The target was Bm3989, from Brugia, possibly a single domain of the protein.

Target sequence: MTLYAIQKSSTSINLGITTKHICAICGDRASGKHYGVYSCEGCKGFFKRTVRKDLIYLCRENRNCIIDKRQRNRCQYCRYHKCQSMGMKREGHFL

Starting antibody Fv, numbered sequentially along each chain: VH: QVQLQQWGAGLLKPSETLSLTCGVYGESLSRHAWSWVRQPPGKRLEWIGEINSRGYALYHPSLKSRVTISLDMSKNQFSLNLTSVTAADTAVYFCARITSRYYGAIDPWGQGTLVTVSS VL: DIQMTQSPSFVSASVGDRVTITCRASQGISDAVAWYQQKPGKAPKLVIYAGSNLASGVPSRFSGSGSGTEFTLTISSLQPEDFATYYCQHIYTYGSFGQGTKLEIK

Predicted structure:
Amino acid sequence: MTLYAIQKSSTSINLGITTKHICAICGDRASGKHYGVYSCEGCKGFFKRTVRKDLIYLCRENRNCIIDKRQRNRCQYCRYHKCQSMGMKREGHFL
Amino acid sequence: QVQLQQWGAGLLKPSETLSLTCGVYGESLSRHAWSWVRQPPGKRLEWIGEINSRGYALYHPSLKSRVTISLDMSKNQFSLNLTSVTAADTAVYFCARITSRYYGAIDPWGQGTLVTVSS
Amino acid sequence: DIQMTQSPSFVSASVGDRVTITCRASQGISDAVAWYQQKPGKAPKLVIYAGSNLASGVPSRFSGSGSGTEFTLTISSLQPEDFATYYCQHIYTYGSFGQGTKLEIK
Repeated sequence: MTLYAIQKSSTSINLGITTKHICAICGDRASGKHYGVYSCEGCKGFFKRTVRKDLIYLCRENRNCIIDKRQRNRCQYCRYHKCQSMGMKREGHFL
Repeated sequence: QVQLQQWGAGLLKPSETLSLTCGVYGESLSRHAWSWVRQPPGKRLEWIGEINSRGYALYHPSLKSRVTISLDMSKNQFSLNLTSVTAADTAVYFCARITSRYYGAIDPWGQGTLVTVSS
Repeated sequence: DIQMTQSPSFVSASVGDRVTITCRASQGISDAVAWYQQKPGKAPKLVIYAGSNLASGVPSRFSGSGSGTEFTLTISSLQPEDFATYYCQHIYTYGSFGQGTKLEIK
């Protein structure tokens, strides 16, 4: 899918309305499928840095922090946890 | 006073699936993260993975392809499935609570279940 | 992942002795270390969390110290019930454990 679109009902398909994808990690606008998961540039870059540098994180809370577009930077542990749980994969094929 | 009690089959043949359940008493699963840790005979403790109260799991990379940790909120239980077992999976398996009360340390632990994979 | 290396692997000591066990992390982890006591045939029990804090019900003869990459567990006056294997753990991602230190009471 080369186009992002505003989601519309099936009765509007003939109007050329485009639908955008939502980041599975934080709910921001996705820029495409990255590491196997629709994700925004922020979560793409976060996962890329984490796996390339073998970074590790500490959660200062209960390991269940809410990850949304406004709070995704508050807990790197929980952000990575959600990246993994949503199916992001460490592969050498995403160039 | 929180207690973890675990159960499941302790003797498996190669290629079978290890399945263990941990019951949590005195506290809701929603308050913490929940983990499985194993200890091969005479060896160190090995963290397998954890699941948080939102159902998101994190697994050790060496086991990720074979392991599943799940919550059952209605029974206040969580479980471990490890597929395609071999003799290398022989260990005592512990369920455990990860708590921010102790800065992410583990307390308490379940009583442990020895799982032996026959040759 | 962070590797945790304990030393010594084995200690033989008398009641009343001061015993120190060391844990080294392969990279800086601040004070994010827990220490566990495990007796034969039993589950581990939390002793120290966040580097230096005693878990509930742990005797005051136990203490923890260190930060960054080097951490210690000290028992100031060894008691017979302290015979056990002791493990350190970092609490970052994948929470790995040290290989253990077996403490035997003479």

All structures and outcomes were predicted rather than measured, and real binding may differ.

The first mutant, heavy-chain H32R+Y56W, came out ahead in the prediction and became the working design. Position 32 only grazed target Asn62, before and after. In CDR-H2, Trp56 kept the tyrosine's contacts with target His81, Lys82 and Ser85, gave up Met86 and added packing on His81 and Ile67. The larger ring may have covered this surface better, although neither substitution was tested alone.

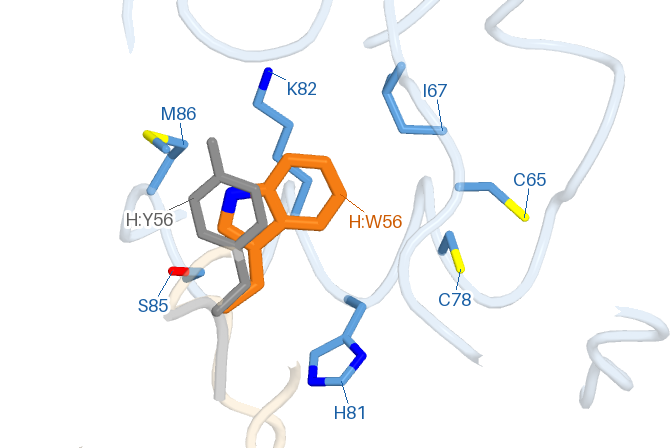
Heavy-chain Y56W near target Ile67, His81, Lys82, Ser85 and Met86, with the old side chain gray, the new one orange and target residues blue. These views use one predicted model apiece and draw its polar contacts as dashes; a bond that most other predictions lack is treated as absent in the text.

Heavy-chain R32K+A33R+R54W with light-chain Y94H was predicted to be severely damaging. No reliable complex emerged, so the cause was uncertain. Ala33 had rested against target Arg63, where an arginine could have brought both crowding and charge repulsion.

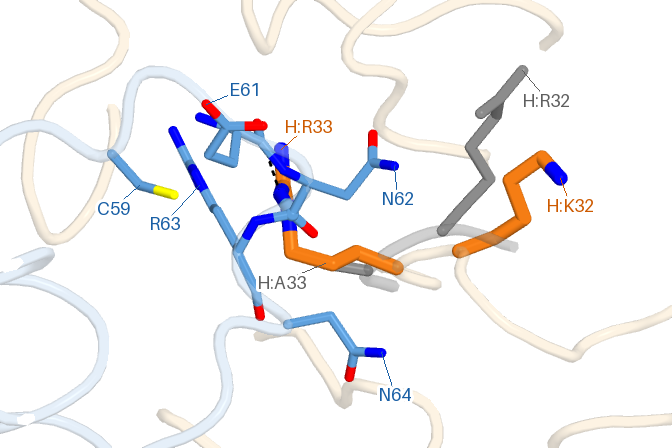
Heavy-chain A33R and R32K beside target Glu61, Asn62, Arg63 and Asn64.

Heavy-chain I51Q with light-chain Q27F was predicted to be tolerated, without gain, and was not retained. The original residues had been peripheral, Ile51 brushing target His81 and Gln27 brushing target Asp54 and Ile56. Neither replacement made a stable contact.

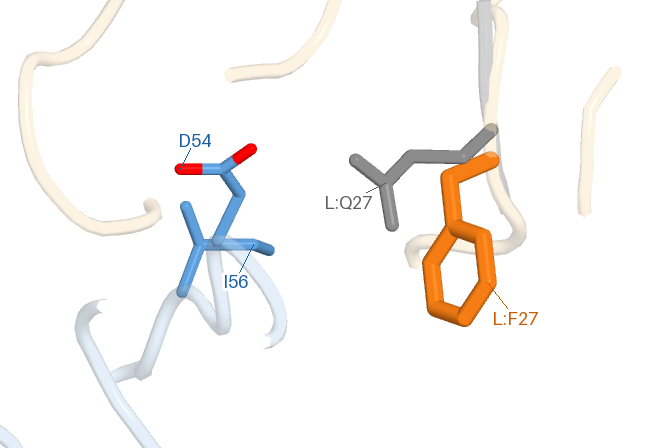
Light-chain Q27F with target Asp54 and Ile56.

The modelled interaction got weaker with heavy-chain W56F+A57P+S100G and light-chain Y92F. Phe56 lost the tryptophan's packing on target Ile67 and His81, reverting to a tyrosine-like pattern, and Gly100 had no side chain to lay against target Asn62. These losses may have outweighed new backbone hydrogen bonds at Pro57. Light-chain Phe92 preserved the packing on target Ile56, Tyr57 and Leu58.

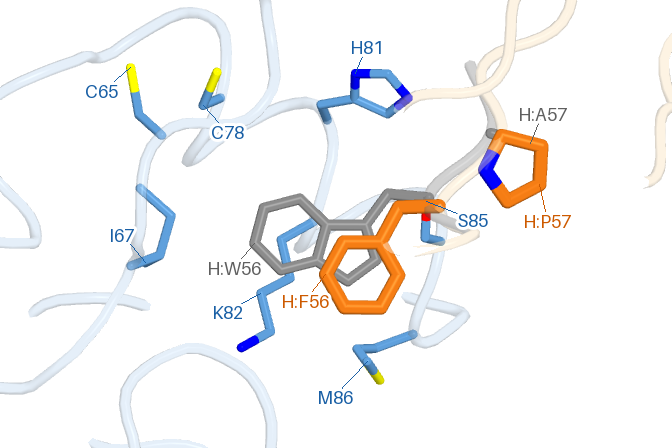
Heavy-chain W56F and A57P near target Ile67, His81, Lys82, Ser85 and Met86.

Light-chain Y94R, in CDR-L3, came out far behind in the prediction. The tyrosine had hydrogen-bonded to target Tyr80 and Gln84, whereas the arginine formed a salt bridge with target Asp54. Light-chain Asp1 also came close to Asp54, and this pairing of like charges may have contributed to the decline.

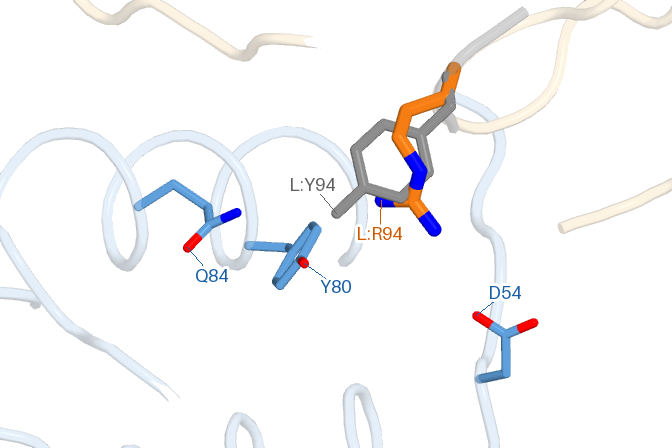
Light-chain Y94R with target Asp54, Tyr80 and Gln84.

Heavy-chain Y102R, in CDR-H3, was predicted to be advantageous and entered the working design. Neither residue touched the target consistently. Neighboring Tyr103 gained a backbone hydrogen bond to target Arg63, while heavy-chain Ala33 and Ser100 lost packing. An adjustment of the loop was plausible, but the contacts did not clearly explain the gain.

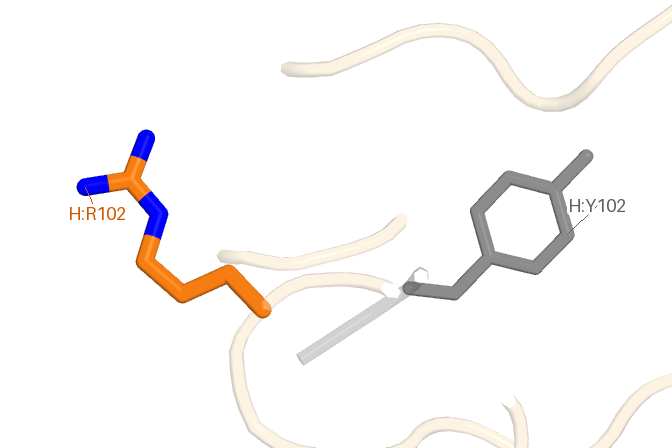
Heavy-chain Y102R, with the old binder laid onto the new pose and no target residue near enough to be drawn.

The prediction was essentially unchanged by heavy-chain S30N with light-chain I91M, and neither was kept. Position 30 remained out of steady contact. Met91 exchanged the isoleucine's packing on target Leu58 for a backbone hydrogen bond to target Arg63, suggesting that this packing was dispensable.

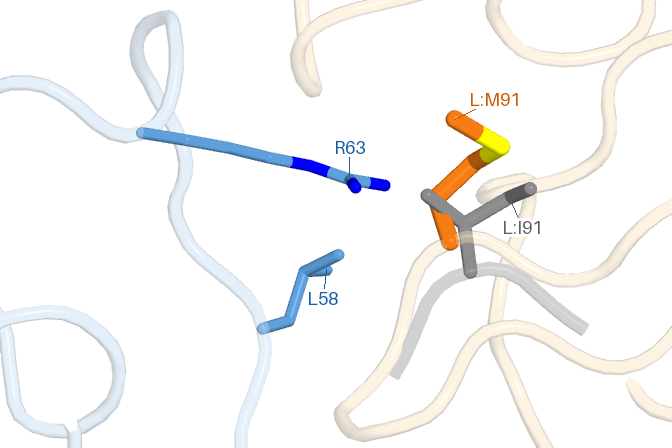
Light-chain I91M with target Leu58 and Arg63.

Heavy-chain N52L+R54Y+I98T+S100K weakened the modelled interaction. Leu52 packed on target Arg63, Cys78 and His81 but lost the asparagine's hydrogen bond to the Arg63 backbone. Tyr54 still bonded to the backbone of target Asn64 but no longer covered Ile66, and heavy-chain Ser53 lost its own bond to Asn64. Contacts at 98 and 100 were unaltered, so disruption of the polar CDR-H2 contacts seemed the likelier cause.

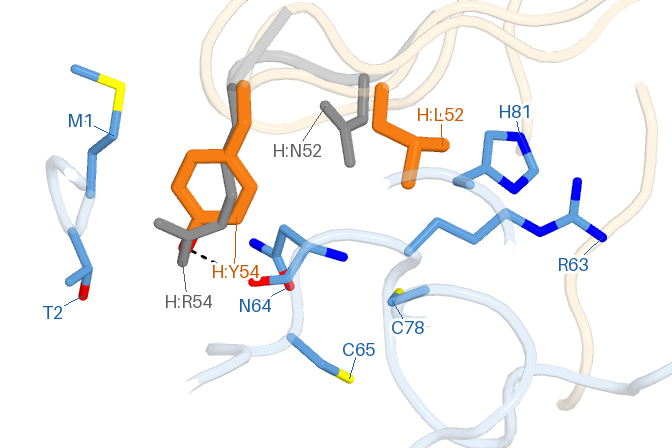
Heavy-chain R54Y and N52L near target Arg63, Asn64, Cys65, Cys78 and His81.

Heavy-chain S53D+W56I+A57E with light-chain I91D fell far behind in the prediction. The binder shifted on the target, Ile56 failed to reach target Ile67, and light-chain Asp91 lost the packing on target Leu58. Although Asp53 still bonded to target Asn64, heavy-chain Glu50, Arg54 and Leu58 each lost some packing. The smaller residue at 56 and the cost of desolvating added carboxylates were both possible causes.

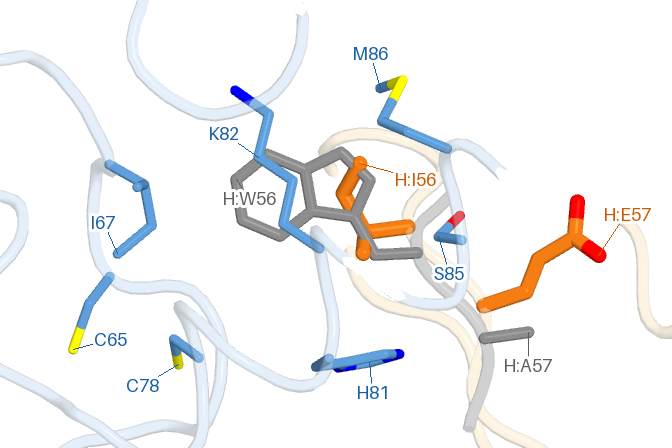
Heavy-chain W56I and A57E near target Ile67, His81, Lys82 and Ser85.

Heavy-chain S30D+L58Q was predicted to be damaging. Asp30 merely skimmed target Asn64. Heavy-chain Leu58 had packed against target Tyr80, His81 and Gln84, whereas glutamine packed only on His81 and hydrogen-bonded to Gln84. The new bond apparently did not make up for the lost nonpolar contact.

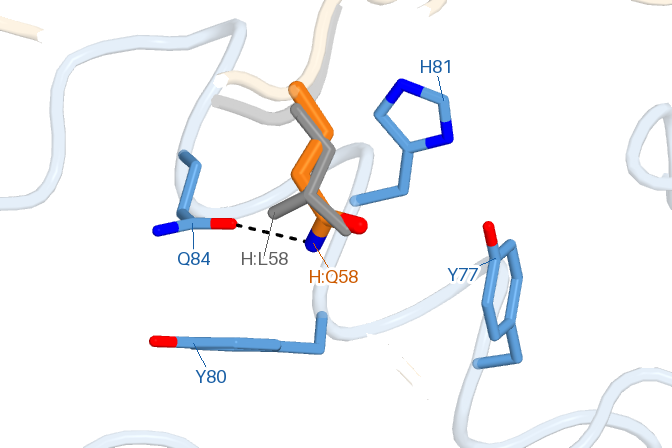
Heavy-chain L58Q with target Tyr77, Tyr80, His81 and Gln84.

Light-chain Y92W+Y94H came out about level in the prediction and was not adopted. Trp92 covered the same target residues as tyrosine, namely Ile56, Tyr57 and Leu58. His94 lost the hydrogen bond to target Tyr80, with little evident cost.

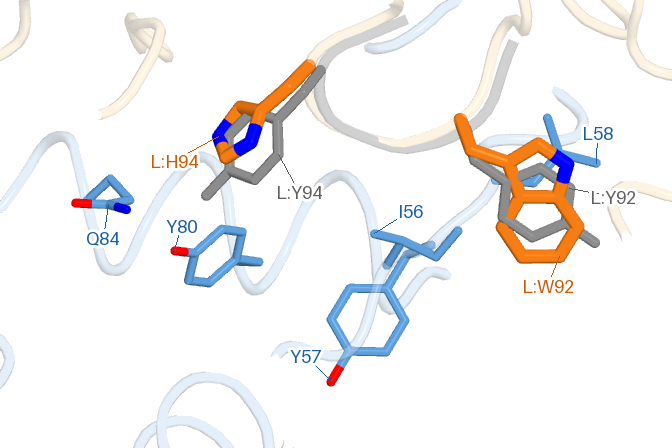
Light-chain Y92W and Y94H with target Ile56, Tyr57, Leu58, Tyr80 and Gln84.

Light-chain I91L+Y94G left the modelled interaction much as it was, and the working design stood. Leu91 traded packing on target Leu58 for a backbone bond to target Arg63, and Gly94 made no lasting contact. Since even glycine was accepted here, the earlier Y94R result probably reflected what arginine introduced more than the removal of tyrosine.

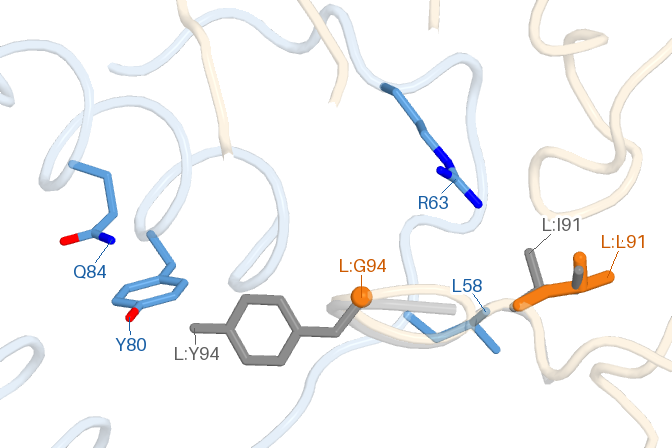
Light-chain I91L and Y94G with target Leu58, Arg63, Tyr80 and Gln84.

Heavy-chain R54F with light-chain T93W came out behind in the prediction. Phe54 packed along target Asn64, Cys65 and Ile66, but its ring could not hydrogen-bond to the Asn64 backbone. Light-chain Thr93 had packed on target Ile56 and Tyr80 and bonded to the Tyr57 backbone, while tryptophan kept only the Tyr80 contact. Both substitutions sacrificed backbone recognition for aromatic bulk, and either could have been responsible.

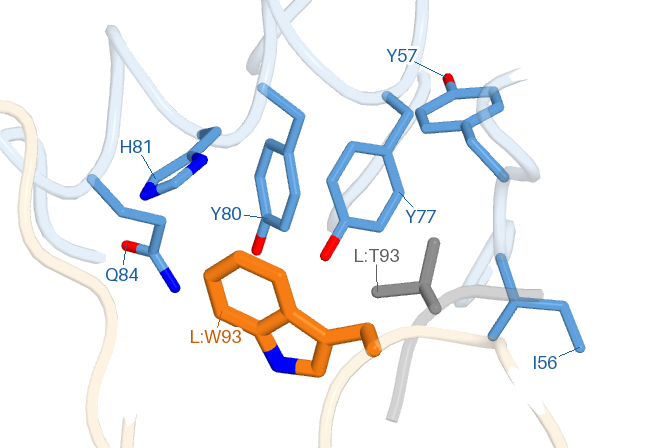
Light-chain T93W with target Ile56, Tyr57, Tyr77, Tyr80, His81 and Gln84.

The modelled interaction got stronger with heavy-chain L58M+Y103P and light-chain I91L+T93D, and all were carried into the working design. Light-chain Asp93 kept the bonds to the target Tyr57 backbone, shifted its packing from Tyr80 to Tyr77 and added a hydrogen bond to His81. Heavy-chain Met58 preserved the leucine's packing, while light-chain Leu91 made only glancing contact. Heavy-chain Pro103 lost the tyrosine's hydrogen bonds but still lay against target Leu58 and Arg60, and adjacent Arg102 now formed a salt bridge with target Glu61. Proline may have reshaped the loop to allow this, though no substitution could be credited individually.

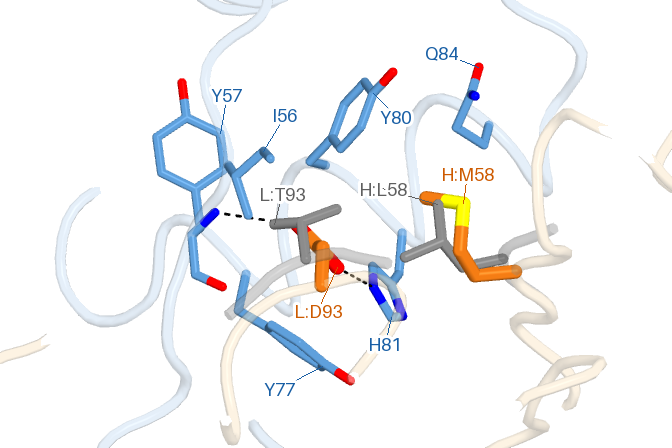
Light-chain T93D and heavy-chain L58M with target Ile56, Tyr57, Tyr77, Tyr80, His81 and Gln84.

Heavy-chain S30R+R32K+N52R+G55L was predicted to be highly damaging, and no dependable pose was obtained. Asn52 had packed on target Asn64, and the Gly55 backbone had bonded to target Ser85. Larger residues may not have fitted this turn, and added positive charge near target Arg63 may have been repelled, but neither explanation could be checked.

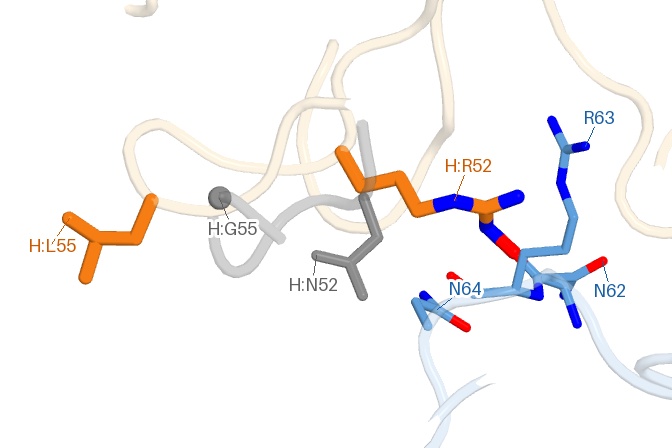
Heavy-chain N52R and G55L near target Asn62, Arg63 and Asn64.

The best design carried heavy-chain H32R+Y56W+L58M+Y102R+Y103P and light-chain I91L+T93D. It came out far ahead of the starting antibody in the prediction, with a confidently modelled interface.

Final sequence: VH: QVQLQQWGAGLLKPSETLSLTCGVYGESLSRRAWSWVRQPPGKRLEWIGEINSRGWAMYHPSLKSRVTISLDMSKNQFSLNLTSVTAADTAVYFCARITSRRPGAIDPWGQGTLVTVSS VL: DIQMTQSPSFVSASVGDRVTITCRASQGISDAVAWYQQKPGKAPKLVIYAGSNLASGVPSRFSGSGSGTEFTLTISSLQPEDFATYYCQHLYDYGSFGQGTKLEIK

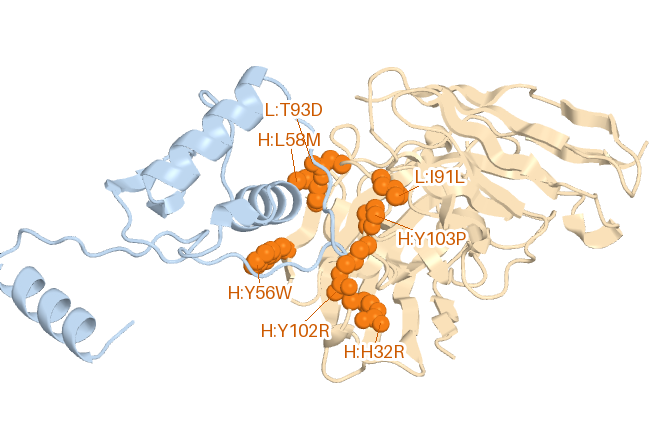
The final complex, with the target pale blue, the binder pale orange and side chains differing from the start as orange spheres.

Overall, the predictions favored nonpolar packing on the target's helix and hydrogen bonds along its adjoining loop. Tryptophan at heavy-chain 56 covered target Ile67, Lys82 and Ser85, and leucine or methionine at heavy-chain 58 suited target Tyr80, His81 and Gln84. Heavy-chain Glu50 paired with target Arg63, which was flanked by heavy-chain Ala33 and Ile98. Polar residues at heavy-chain 52 to 54 engaged target Asn64, while heavy-chain Arg102, beside Pro103, reached target Glu61. Target Ile56, Tyr57 and Leu58 accommodated an aromatic ring at light-chain 92, alongside a small polar residue at 93 that bonded to the Tyr57 backbone.

The predictions argued most directly against arginine at light-chain 94, although that position and light-chain 91 accepted some uncharged replacements. Less certainly, because these substitutions came in groups, they disfavored bulky or positive residues at heavy-chain 33, 52 and 55, smaller residues at heavy-chain 56, a polar residue at heavy-chain 58, and aromatic rings in place of the hydrogen-bonding side chains at heavy-chain 54 and light-chain 93.